Student: Which surface of the target does the binder cover?

Tutor: The target is a TrmH family RNA methyltransferase from a Planctomycetaceae bacterium. The binder covers an arginine-rich patch running from a strand through a loop into a helix.

Student: These are the sequences.

Target: MSEFVHQRHKQVTSLREPRELIIACPEMQSHINVSRMVRAAACCGVTRFIACGNVKIDSKISRGGEQQMSFEVRRSLRPVLQKLQRAGYPLIGLEQTTNSQNIHQFRFPAKCVLIIGHERKGIIDDVLEILDQTIEIPVWGEPFSYNAATAASMALYEYCRQFPN

Starting 74-residue minibinder: SLDPLKDAREMLRELAEAARRKGGDGGELRETYRKVKVLADKIKEAQEAGAPTTEIDDLFYEADEPYQKVMQAQ

Backbone model:
């Protein structure tokens, strides 16, 4: 008998309380990237996903993750982010900046918004201005940066590692 | 984005166009247009008065919410 047998559709890992984790992104260039982020966010127990612009979700990629969270579309990020900040959500940007913290050394607040940058532009200046912190994922090789959805998934997992229950 | 009034006026153009395409079935779109129009006028007045960006962003958020709801329902 094999020691390893497929166990498909295993029950999700339980949480003591719903996460107070929100992910937000600008109008992304690629609907594939948004769809990947939606799947990763749903699997990580994100409660609210904020996307911008003309959003199209490919359900073959997202596997219905947008139906497992509050999924909303805005025309721009800054107004909704300022309201969240005033409601007590620290704004954490995933962006390499002069003051970014290495994600391995960063302690996430349990209640926060994780902001993802555009594939080419990153986080634009009018959003950077209002962030509470920026974090970066170390890059050990060329081409010097991760794909935006990949980076988002890695940052989401680090949050989950810090808040496993 | 960088110009909330320009963005609000673009919402108005999109709502008006959608309402024209729907004809008699465009009532919710026209109601939303009127609401967004009031808020766009308030954004203009706030900008001219030198209001803080937080006040202008709040007005924009108030317009964006019903706009997104009615456009997603189409």
């Amino acid at each position: 008998m094999s020691e390893f047998v497929h166990q498909r559709h295993k029950q999700v890992t339980s949480l003591r309380e719903p996460r107070e984790l929100i992910i937000a992104c600008p109008e992304m260039q690629s609907h594939i990237n948004v769809s990947r982020m939606v799947r990763a966010a749903a699997c990580c127990g994100v409660t609210r996903f904020i996307a911008c612009g003309n959003v199209k979700i490919d359900s073959k990629i997202s596997r219905g993750g947008e139906q497992q969270m509050s999924f909303e579309v805005r025309r721009s990020l800054r107004p909704v982010l300022q309201k969240l900040q005033r409601a007590g959500y620290p704004l954490i940007g995933l962006e390499q900046t002069t003051n970014s913290q290495n994600i391995h050394q960063f302690r996430f607040p349990a209640k926060c918004v994780l902001i993802i940058g555009h594939e080419r532009k990153g986080i634009i200046d009018d959003v950077l201005e209002i962030l509470d912190q920026t974090i970066e994922i170390p890059v050990w090789g060329e081409p010097f940066s991760y794909n935006a959805a990949t980076a988002a998934s890695m940052a989401l997992y680090e949050y989950c590692r810090q808040f496993p229950n | 984005s960088l110009d909330p009034l320009k963005d609000a006026r673009e919402m108005l153009r999109e709502l008006a166009e959608a309402a024209r395409r729907k004809g008699g079935d465009g009532g919710e779109l026209r109601e939303t247009y009127r609401k967004v129009k009031v808020l766009a006028d308030k954004i203009k007045e706030a900008q001219e008065a030198g209001a803080p960006t937080t006040e202008i962003d709040d007005l924009f958020y108030e317009a964006d919410e019903p706009y997104q709801k009615v456009m997603q329902a189409q």

How do they meet?

Tutor: The binder's third helix lies along target residues Val73 to Arg86, and its first helix reaches target Arg75. Every structure and outcome here is computed, with no measured affinity behind it.

Student: Binder Asp7 grazes target Arg75, and binder Glu14 forms a salt bridge with it. Does p.Asp7Ser with p.Glu14Phe outperform the start at binding?

Tutor: No, it is predicted to underperform badly. No reliable pose emerges. Removing two acids beside an arginine plausibly hurts, though their effects can't be separated.

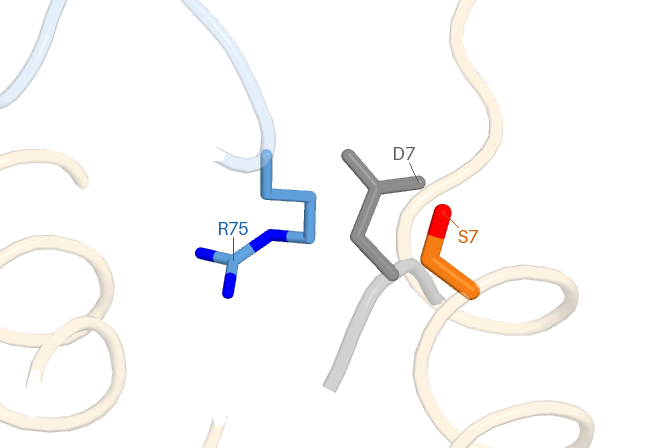
The p.Asp7Ser swap near target Arg75, with the old side chain gray, the new one orange and target residues blue. Here and below, any dashes link polar atoms that lie close in one sampled model; only those that persist from model to model count as bonds in the text.

Student: Binder Tyr61 hydrogen-bonds to target Arg74 and rests against it, Val80 and Lys83. Should I expect p.Tyr61Phe to leave binding intact?

Tutor: Expect a large change for the worse, with no dependable placement. Phenylalanine lacks the hydroxyl, which may matter in this particular background.

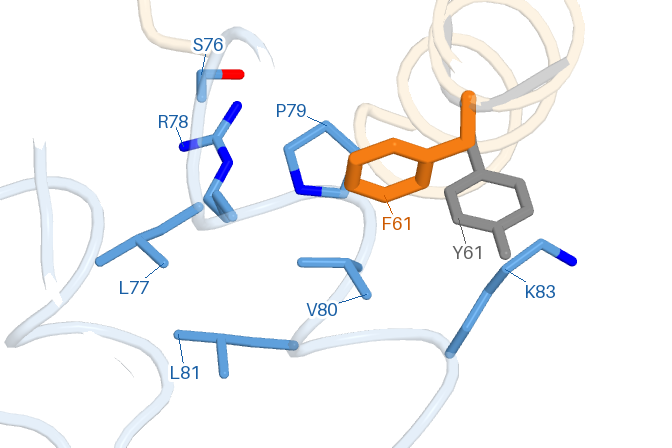
The p.Tyr61Phe swap laid onto the earlier pose, with target Ser76 to Leu81 and Lys83.

Student: Binder Thr54 brushes target Gln82 and Arg86, and binder Glu65 brushes target Arg74. Does p.Thr54Asn with p.Glu65Asp reduce the hold?

Tutor: Yes, the predicted hold is greatly reduced, and the pose is uncertain. Such faint contacts don't explain so large a loss.

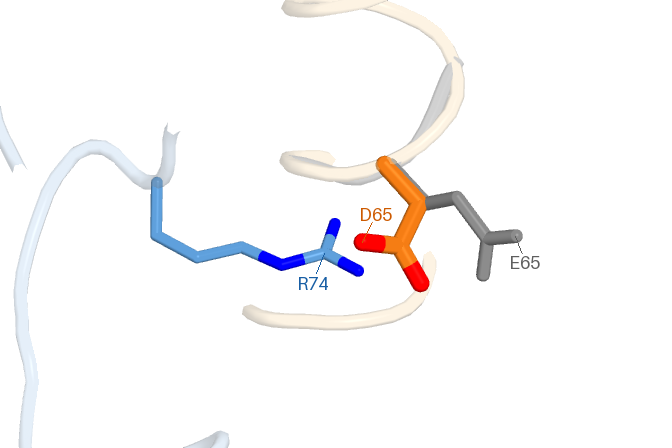
The p.Glu65Asp swap laid onto the earlier pose, with target Arg74.

Student: Binder Phe60 lies against target Arg75 and Pro79, binder Gln68 against target Val73 and Arg74. Binder Asp64 touches both arginines and hydrogen-bonds to the Arg75 backbone. Would p.Phe60Asn, p.Asp64Phe and p.Gln68Met bind any differently?

Tutor: Yes, far more weakly in the prediction, without a credible pose. Losing both an aromatic contact and a backbone hydrogen bond could be responsible, but no swap is isolated.

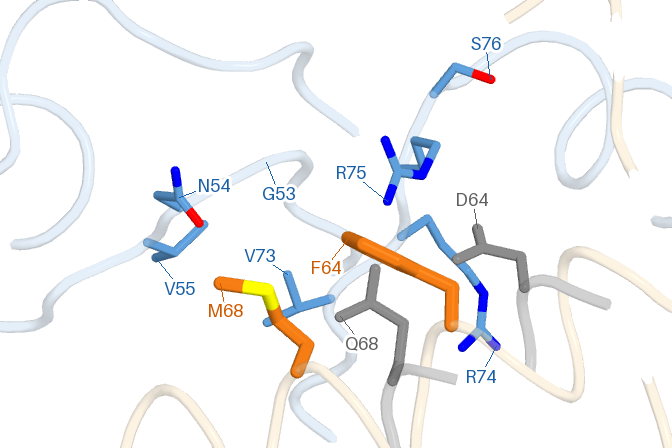
The p.Asp64Phe and p.Gln68Met swaps, with target residues including Val73, Arg74 and Arg75.

Student: Does p.Gln68Trp alone, replacing that contact with target Val73 and Arg74, push affinity up or down?

Tutor: Predicted affinity goes sharply down. The binder has no clear placement; perhaps tryptophan is too bulky beside the target's strand.

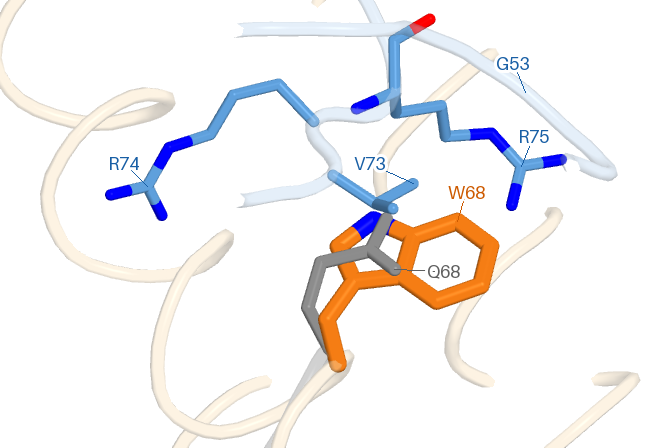
The p.Gln68Trp swap laid onto the earlier pose, with target Gly53, Val73, Arg74 and Arg75.

Student: Tell me what p.Phe60Lys does to affinity, replacing the ring against target Arg75 and Pro79.

Tutor: It lowers predicted affinity and leaves the pose unresolved. Lysine probably fits the proline less well, and it brings positive charge toward an arginine.

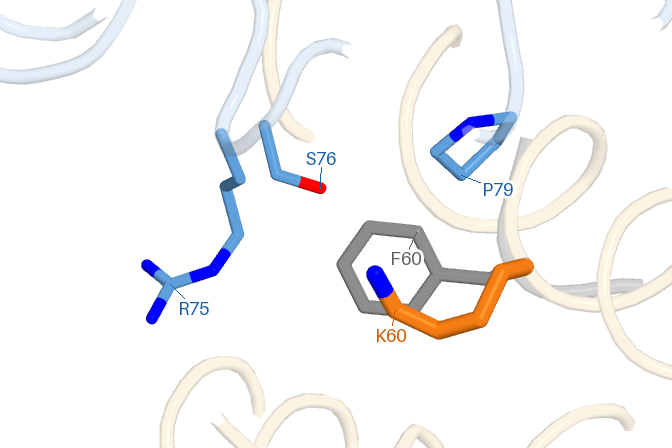
The p.Phe60Lys swap, with target Arg75, Ser76 and Pro79.

Student: Binder Leu2 grazes target Asp126, binder Tyr61 has its contacts with target Arg74, Val80 and Lys83, and binder Ala73 has no steady partner. Do p.Leu2Phe, p.Tyr61Phe and p.Ala73Ser together outperform the start?

Tutor: Yes, by a wide predicted margin, making this the current lead. Binder Phe2 covers target Ser76, Arg78 and Pro79 and makes a backbone hydrogen bond to Asp126. Binder Phe61 keeps tyrosine's packing, Ser73 stays free, and Asp57 gains a hydrogen bond to target Gln82. Since p.Tyr61Phe alone fares badly, a new anchor at position 2 is a plausible but unproven explanation.

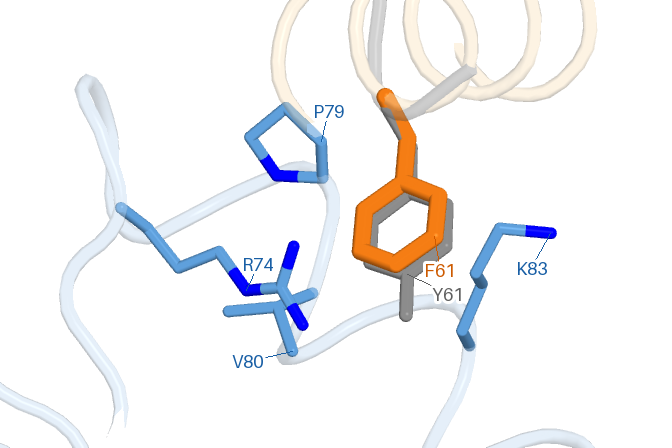
The p.Tyr61Phe swap, with target Arg74, Pro79, Val80 and Lys83.

Student: Binder Glu10 now only skims target Arg75, and binder Asp41 has no steady contact. Should I expect p.Glu10Gln with p.Asp41Glu to change binding?

Tutor: Expect it to stay intact, so neither swap is kept. Binder Gln10 leans on target Arg75, Glu41 stays free, and Phe61 adds target Pro79. The charge at position 10 seems dispensable.

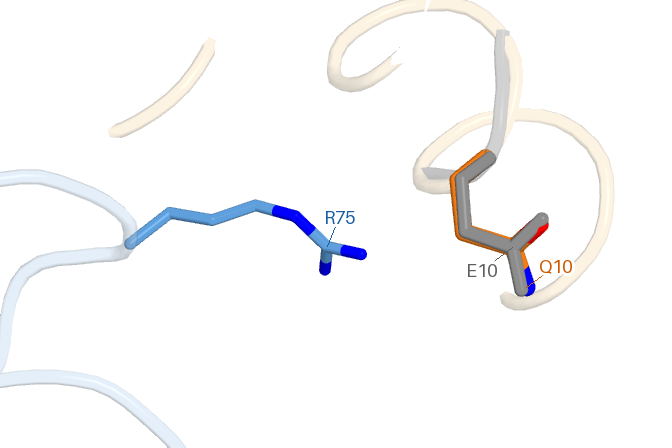
The p.Glu10Gln swap, with target Arg75.

Student: Binder Pro66, in the third helix, has no lasting target contact. Does p.Pro66Leu reduce the hold?

Tutor: No, the predicted hold becomes firmer, and this becomes the current lead. Leu66 has no partner either, but binder Glu65 gains a salt bridge to target Arg74 and binder Phe61 reaches target Pro79, while binder Gln68 leaves that arginine. Proline interrupts helical hydrogen bonding, so removing it probably steadies the binding helix.

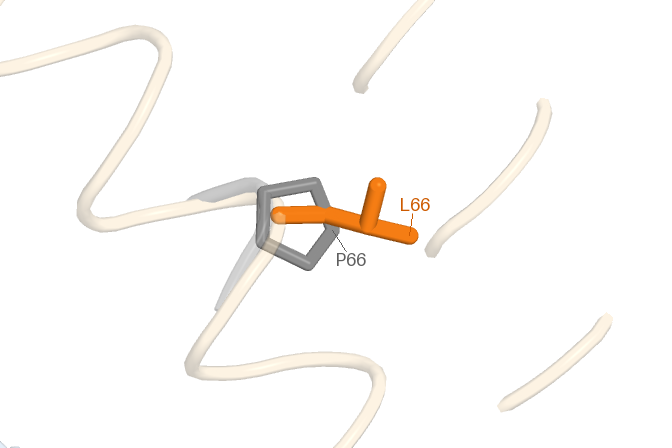
The p.Pro66Leu swap, with no target residue close enough to draw.

Student: Binder Thr53 grazes target Arg78 and Gln82, binder Phe61 covers target Arg74, Pro79, Val80 and Lys83, and binder Gln68 touches target Val73. Would p.Thr53Glu, p.Phe61Tyr and p.Gln68Tyr bind differently from the current lead?

Tutor: Yes, far more weakly, as modelled. Binder Glu53 pairs with target Arg78 but approaches the like charge of target Glu129. Binder Tyr61 loses target Arg74, while Tyr68 spreads over target Val73 to Arg75. Binder Asp58 also loses its bridge to target Lys83. Repulsion or crowding may outweigh the added contacts.

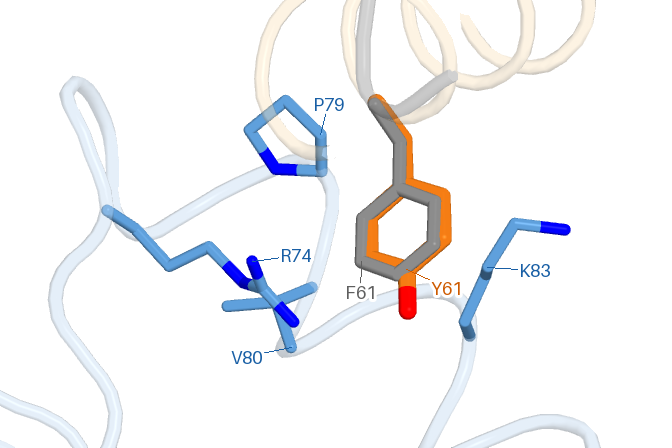
The p.Phe61Tyr swap, with target Arg74, Pro79, Val80 and Lys83.

Student: Binder Thr54 brushes target Gln82 and Arg86. Binder Asp57 bridges to target Arg78 and touches Pro79 and Gln82. Does p.Thr54Ser with p.Asp57Glu push affinity up or down?

Tutor: Steeply down in the prediction, with no trustworthy pose. Charge is conserved, so side-chain length or shape may matter at either position.

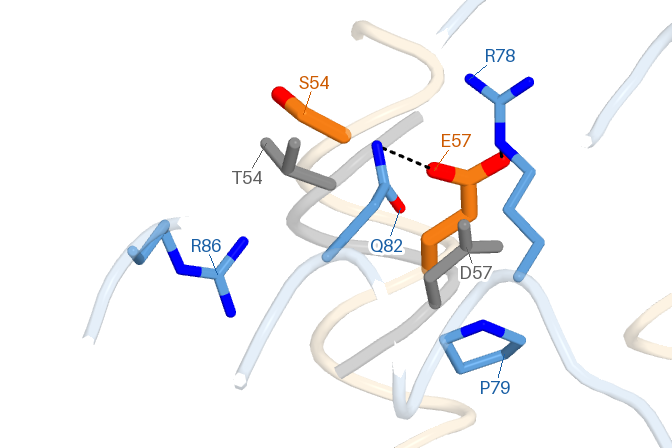
The p.Asp57Glu and p.Thr54Ser swaps, with target Arg78, Pro79, Gln82 and Arg86.

Student: Binder Met11 rests on target Arg75, and binder Gln68 on target Val73. What do p.Met11Phe and p.Gln68Arg do to affinity?

Tutor: They lower predicted affinity greatly. Binder Phe11 still meets target Arg75, but binder Arg68 sits against target Arg74, where repulsion is likely. Binder Asp64 bridges to that arginine and loses its hydrogen bond to the target Arg75 backbone.

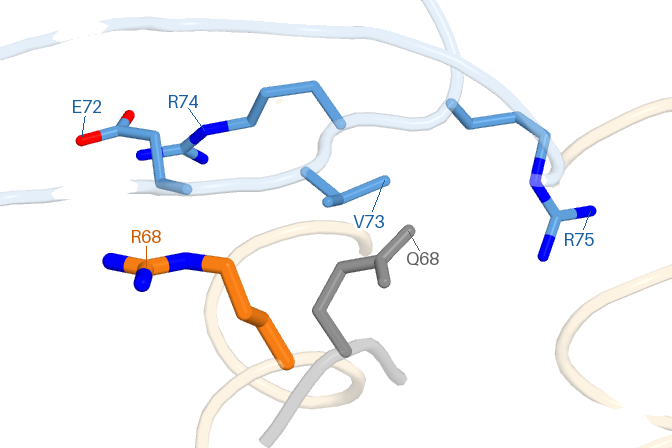
The p.Gln68Arg swap, with target Glu72, Val73, Arg74 and Arg75.

Student: Binder Asp7 now forms a salt bridge with target Arg75, and binder Phe61 covers target Arg74, Pro79, Val80 and Lys83. Does p.Asp7Tyr with p.Phe61Ile outperform the current lead?

Tutor: No, it is predicted to fall far short, and the pose shifts. Binder Tyr7 hydrogen-bonds to target Asp126, Ile61 moves to target Arg86, and Phe2 leaves target Ser76 and Pro79. The old acid and ring probably help keep the binder in register.

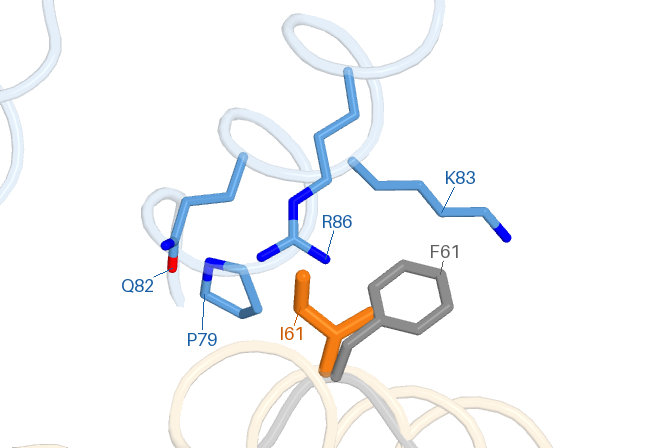
The p.Phe61Ile swap, with the old binder laid onto the new pose beside target Pro79, Gln82, Lys83 and Arg86.

Student: Binder Phe2 covers target Ser76, Arg78 and Pro79, with a backbone hydrogen bond to Asp126, and binder Asp41 remains free. Should I expect p.Phe2Trp with p.Asp41Glu to change binding?

Tutor: Expect a change for the better; both swaps enter the current lead. Binder Trp2 keeps the same partners and Glu41 has none. The larger ring may cover the patch more fully. That p.Asp41Glu appeared in a neutral design supports this reading without proving it.

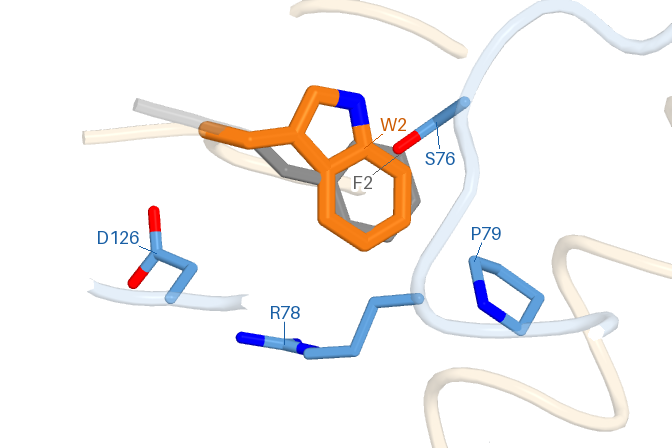
The p.Phe2Trp swap, with target Ser76, Arg78, Pro79 and Asp126.

Student: Binder Pro4 skims target Arg78, binder Thr54 skims target Gln82 and Arg86, and binder Asp57 bridges to target Arg78. Do p.Pro4Phe, p.Thr54Asn and p.Asp57Ala reduce the hold?

Tutor: Yes, the predicted hold drops severely, and no convincing pose remains. Alanine cannot form the salt bridge, though p.Thr54Asn also featured in an earlier large loss.

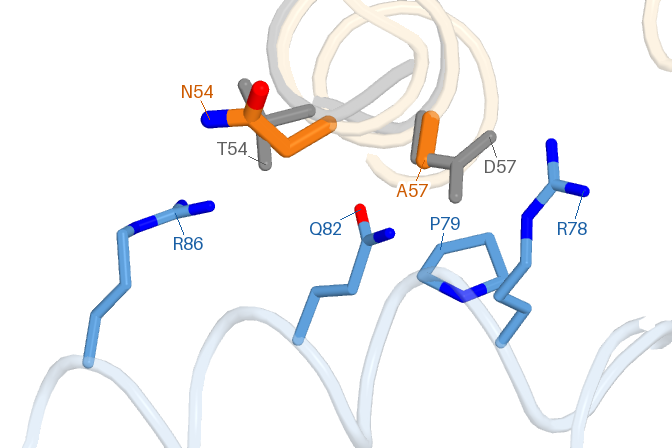
The p.Asp57Ala and p.Thr54Asn swaps laid onto the earlier pose, with target Arg78, Pro79, Gln82 and Arg86.

Student: Around target Arg75, binder Asp7 makes a salt bridge, Glu10 a glancing contact and Met11 a packing contact. Would p.Asp7Glu, p.Glu10Ile and p.Met11Arg bind any differently?

Tutor: Yes, the prediction is far weaker binding. Binder Glu7 and Ile10 only graze target Arg75, while Arg11 puts positive charge against it. Binder Asp57 switches from target Arg78 to Arg86. Arg75 seems to need acidic surroundings.

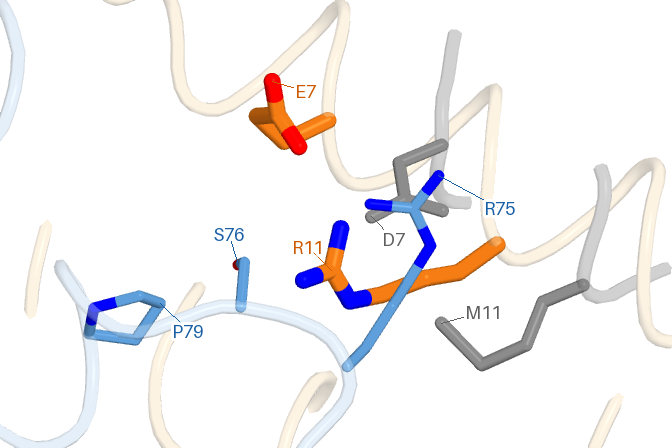
The p.Met11Arg and p.Asp7Glu swaps, with target Arg75, Ser76 and Pro79.

Student: Binder Ser1 hydrogen-bonds to target Asp126, and binder Glu65 bridges to target Arg74. Does p.Ser1Tyr with p.Glu65Val push affinity up or down?

Tutor: Down, by the prediction. Binder Tyr1 touches target Asp125, Asp126 and Glu129, hydrogen-bonding to the last, but Val65 has no steady contact and Phe60 loses target Pro79. The gains at the terminus apparently don't repay those losses.

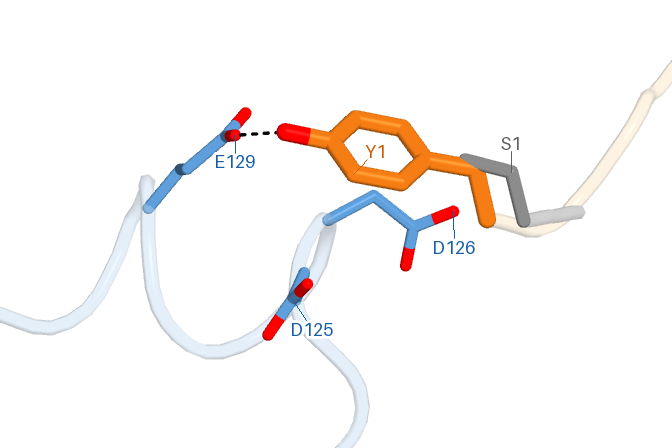
The p.Ser1Tyr swap, with target Asp125, Asp126 and Glu129.

Student: Binder Trp2 covers target Ser76, Arg78 and Pro79, and binder Phe61 covers target Arg74, Pro79, Val80 and Lys83. Tell me what p.Trp2Asp with p.Phe61Leu does to affinity.

Tutor: It lowers predicted affinity drastically. Binder Asp2 loses the ring's packing and sits near the like charge of target Asp126, while Leu61 misses target Arg74. The salt bridges from binder Asp7 to target Arg75 and binder Asp58 to target Lys83 also vanish. Both rings likely help seat the interface.

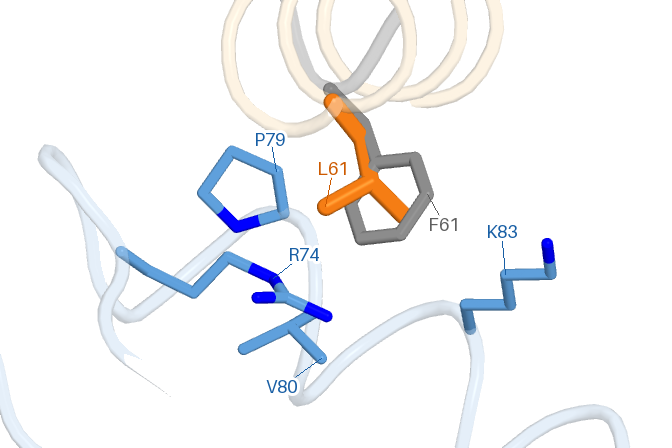
The p.Phe61Leu swap, with target Arg74, Pro79, Val80 and Lys83.

Student: Binder Pro4 brushes target Arg78, and binder Asp58 bridges to target Lys83 and Arg86. Does p.Pro4Thr with p.Asp58Glu outperform the current lead?

Tutor: No, it is predicted to underperform heavily. Neither new residue keeps a steady contact, and binder Tyr67 loses a hydrogen bond to target Arg75. Glutamate may misplace the charge, or losing proline may loosen the first helix.

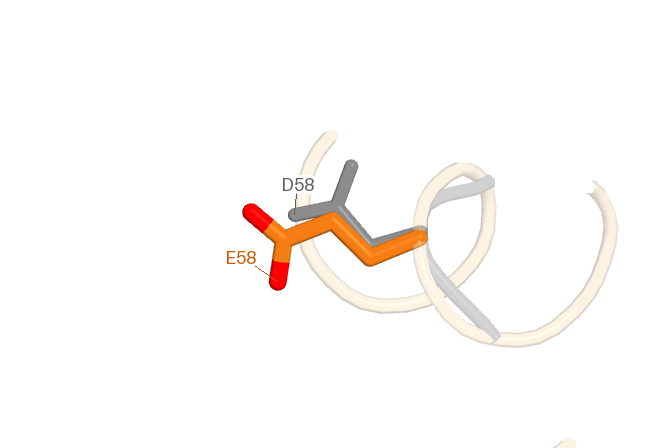
The p.Asp58Glu swap, with the old binder laid onto the new pose and no target residue close enough to draw.

Student: Which design is best overall?

Tutor: The one carrying p.Leu2Trp, p.Asp41Glu, p.Tyr61Phe, p.Pro66Leu and p.Ala73Ser. It is predicted to bind far better than the start, with a confidently modelled interface.

Its sequence: SWDPLKDAREMLRELAEAARRKGGDGGELRETYRKVKVLAEKIKEAQEAGAPTTEIDDLFFEADELYQKVMQSQ

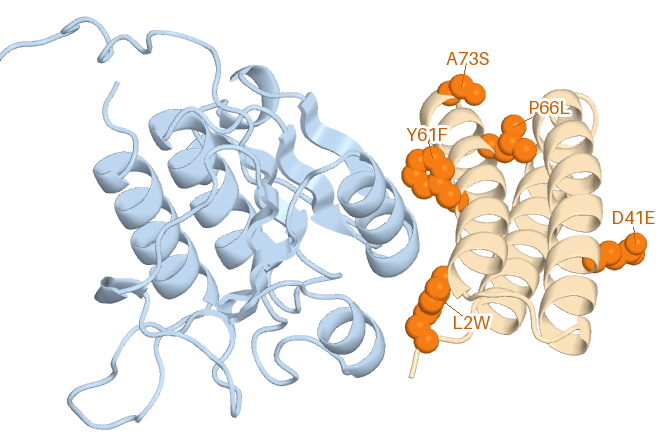
The final complex, with the target pale blue, the binder pale orange and side chains differing from the start as orange spheres.

Student: What does this target want from a binder?

Tutor: The predictions favor aromatic rings around target Pro79, ringed by acids that meet the target's basic side chains. On the binder, that means tryptophan at 2 and phenylalanine at 60 and 61, although Phe61 is favored only in company with other swaps. Binder Asp7, Glu14, Met11 and Tyr67 surround target Arg75, and binder Asp64 holds its backbone. Binder Asp57 pairs with target Arg78, binder Asp58 with target Lys83 and Arg86, and binder Glu65 with target Arg74. A third helix without proline at 66 is also favored.

They disfavor positive charge at binder positions 11, 60 and 68, large rings at 68, aliphatic replacements at 61, and acids near target Asp126 or Glu129. Even lengthening binder Asp7, Asp57 or Asp58 to glutamate accompanies large predicted losses. Most of these lessons come from combined swaps, so the overall pattern is firmer than the verdict on any one position.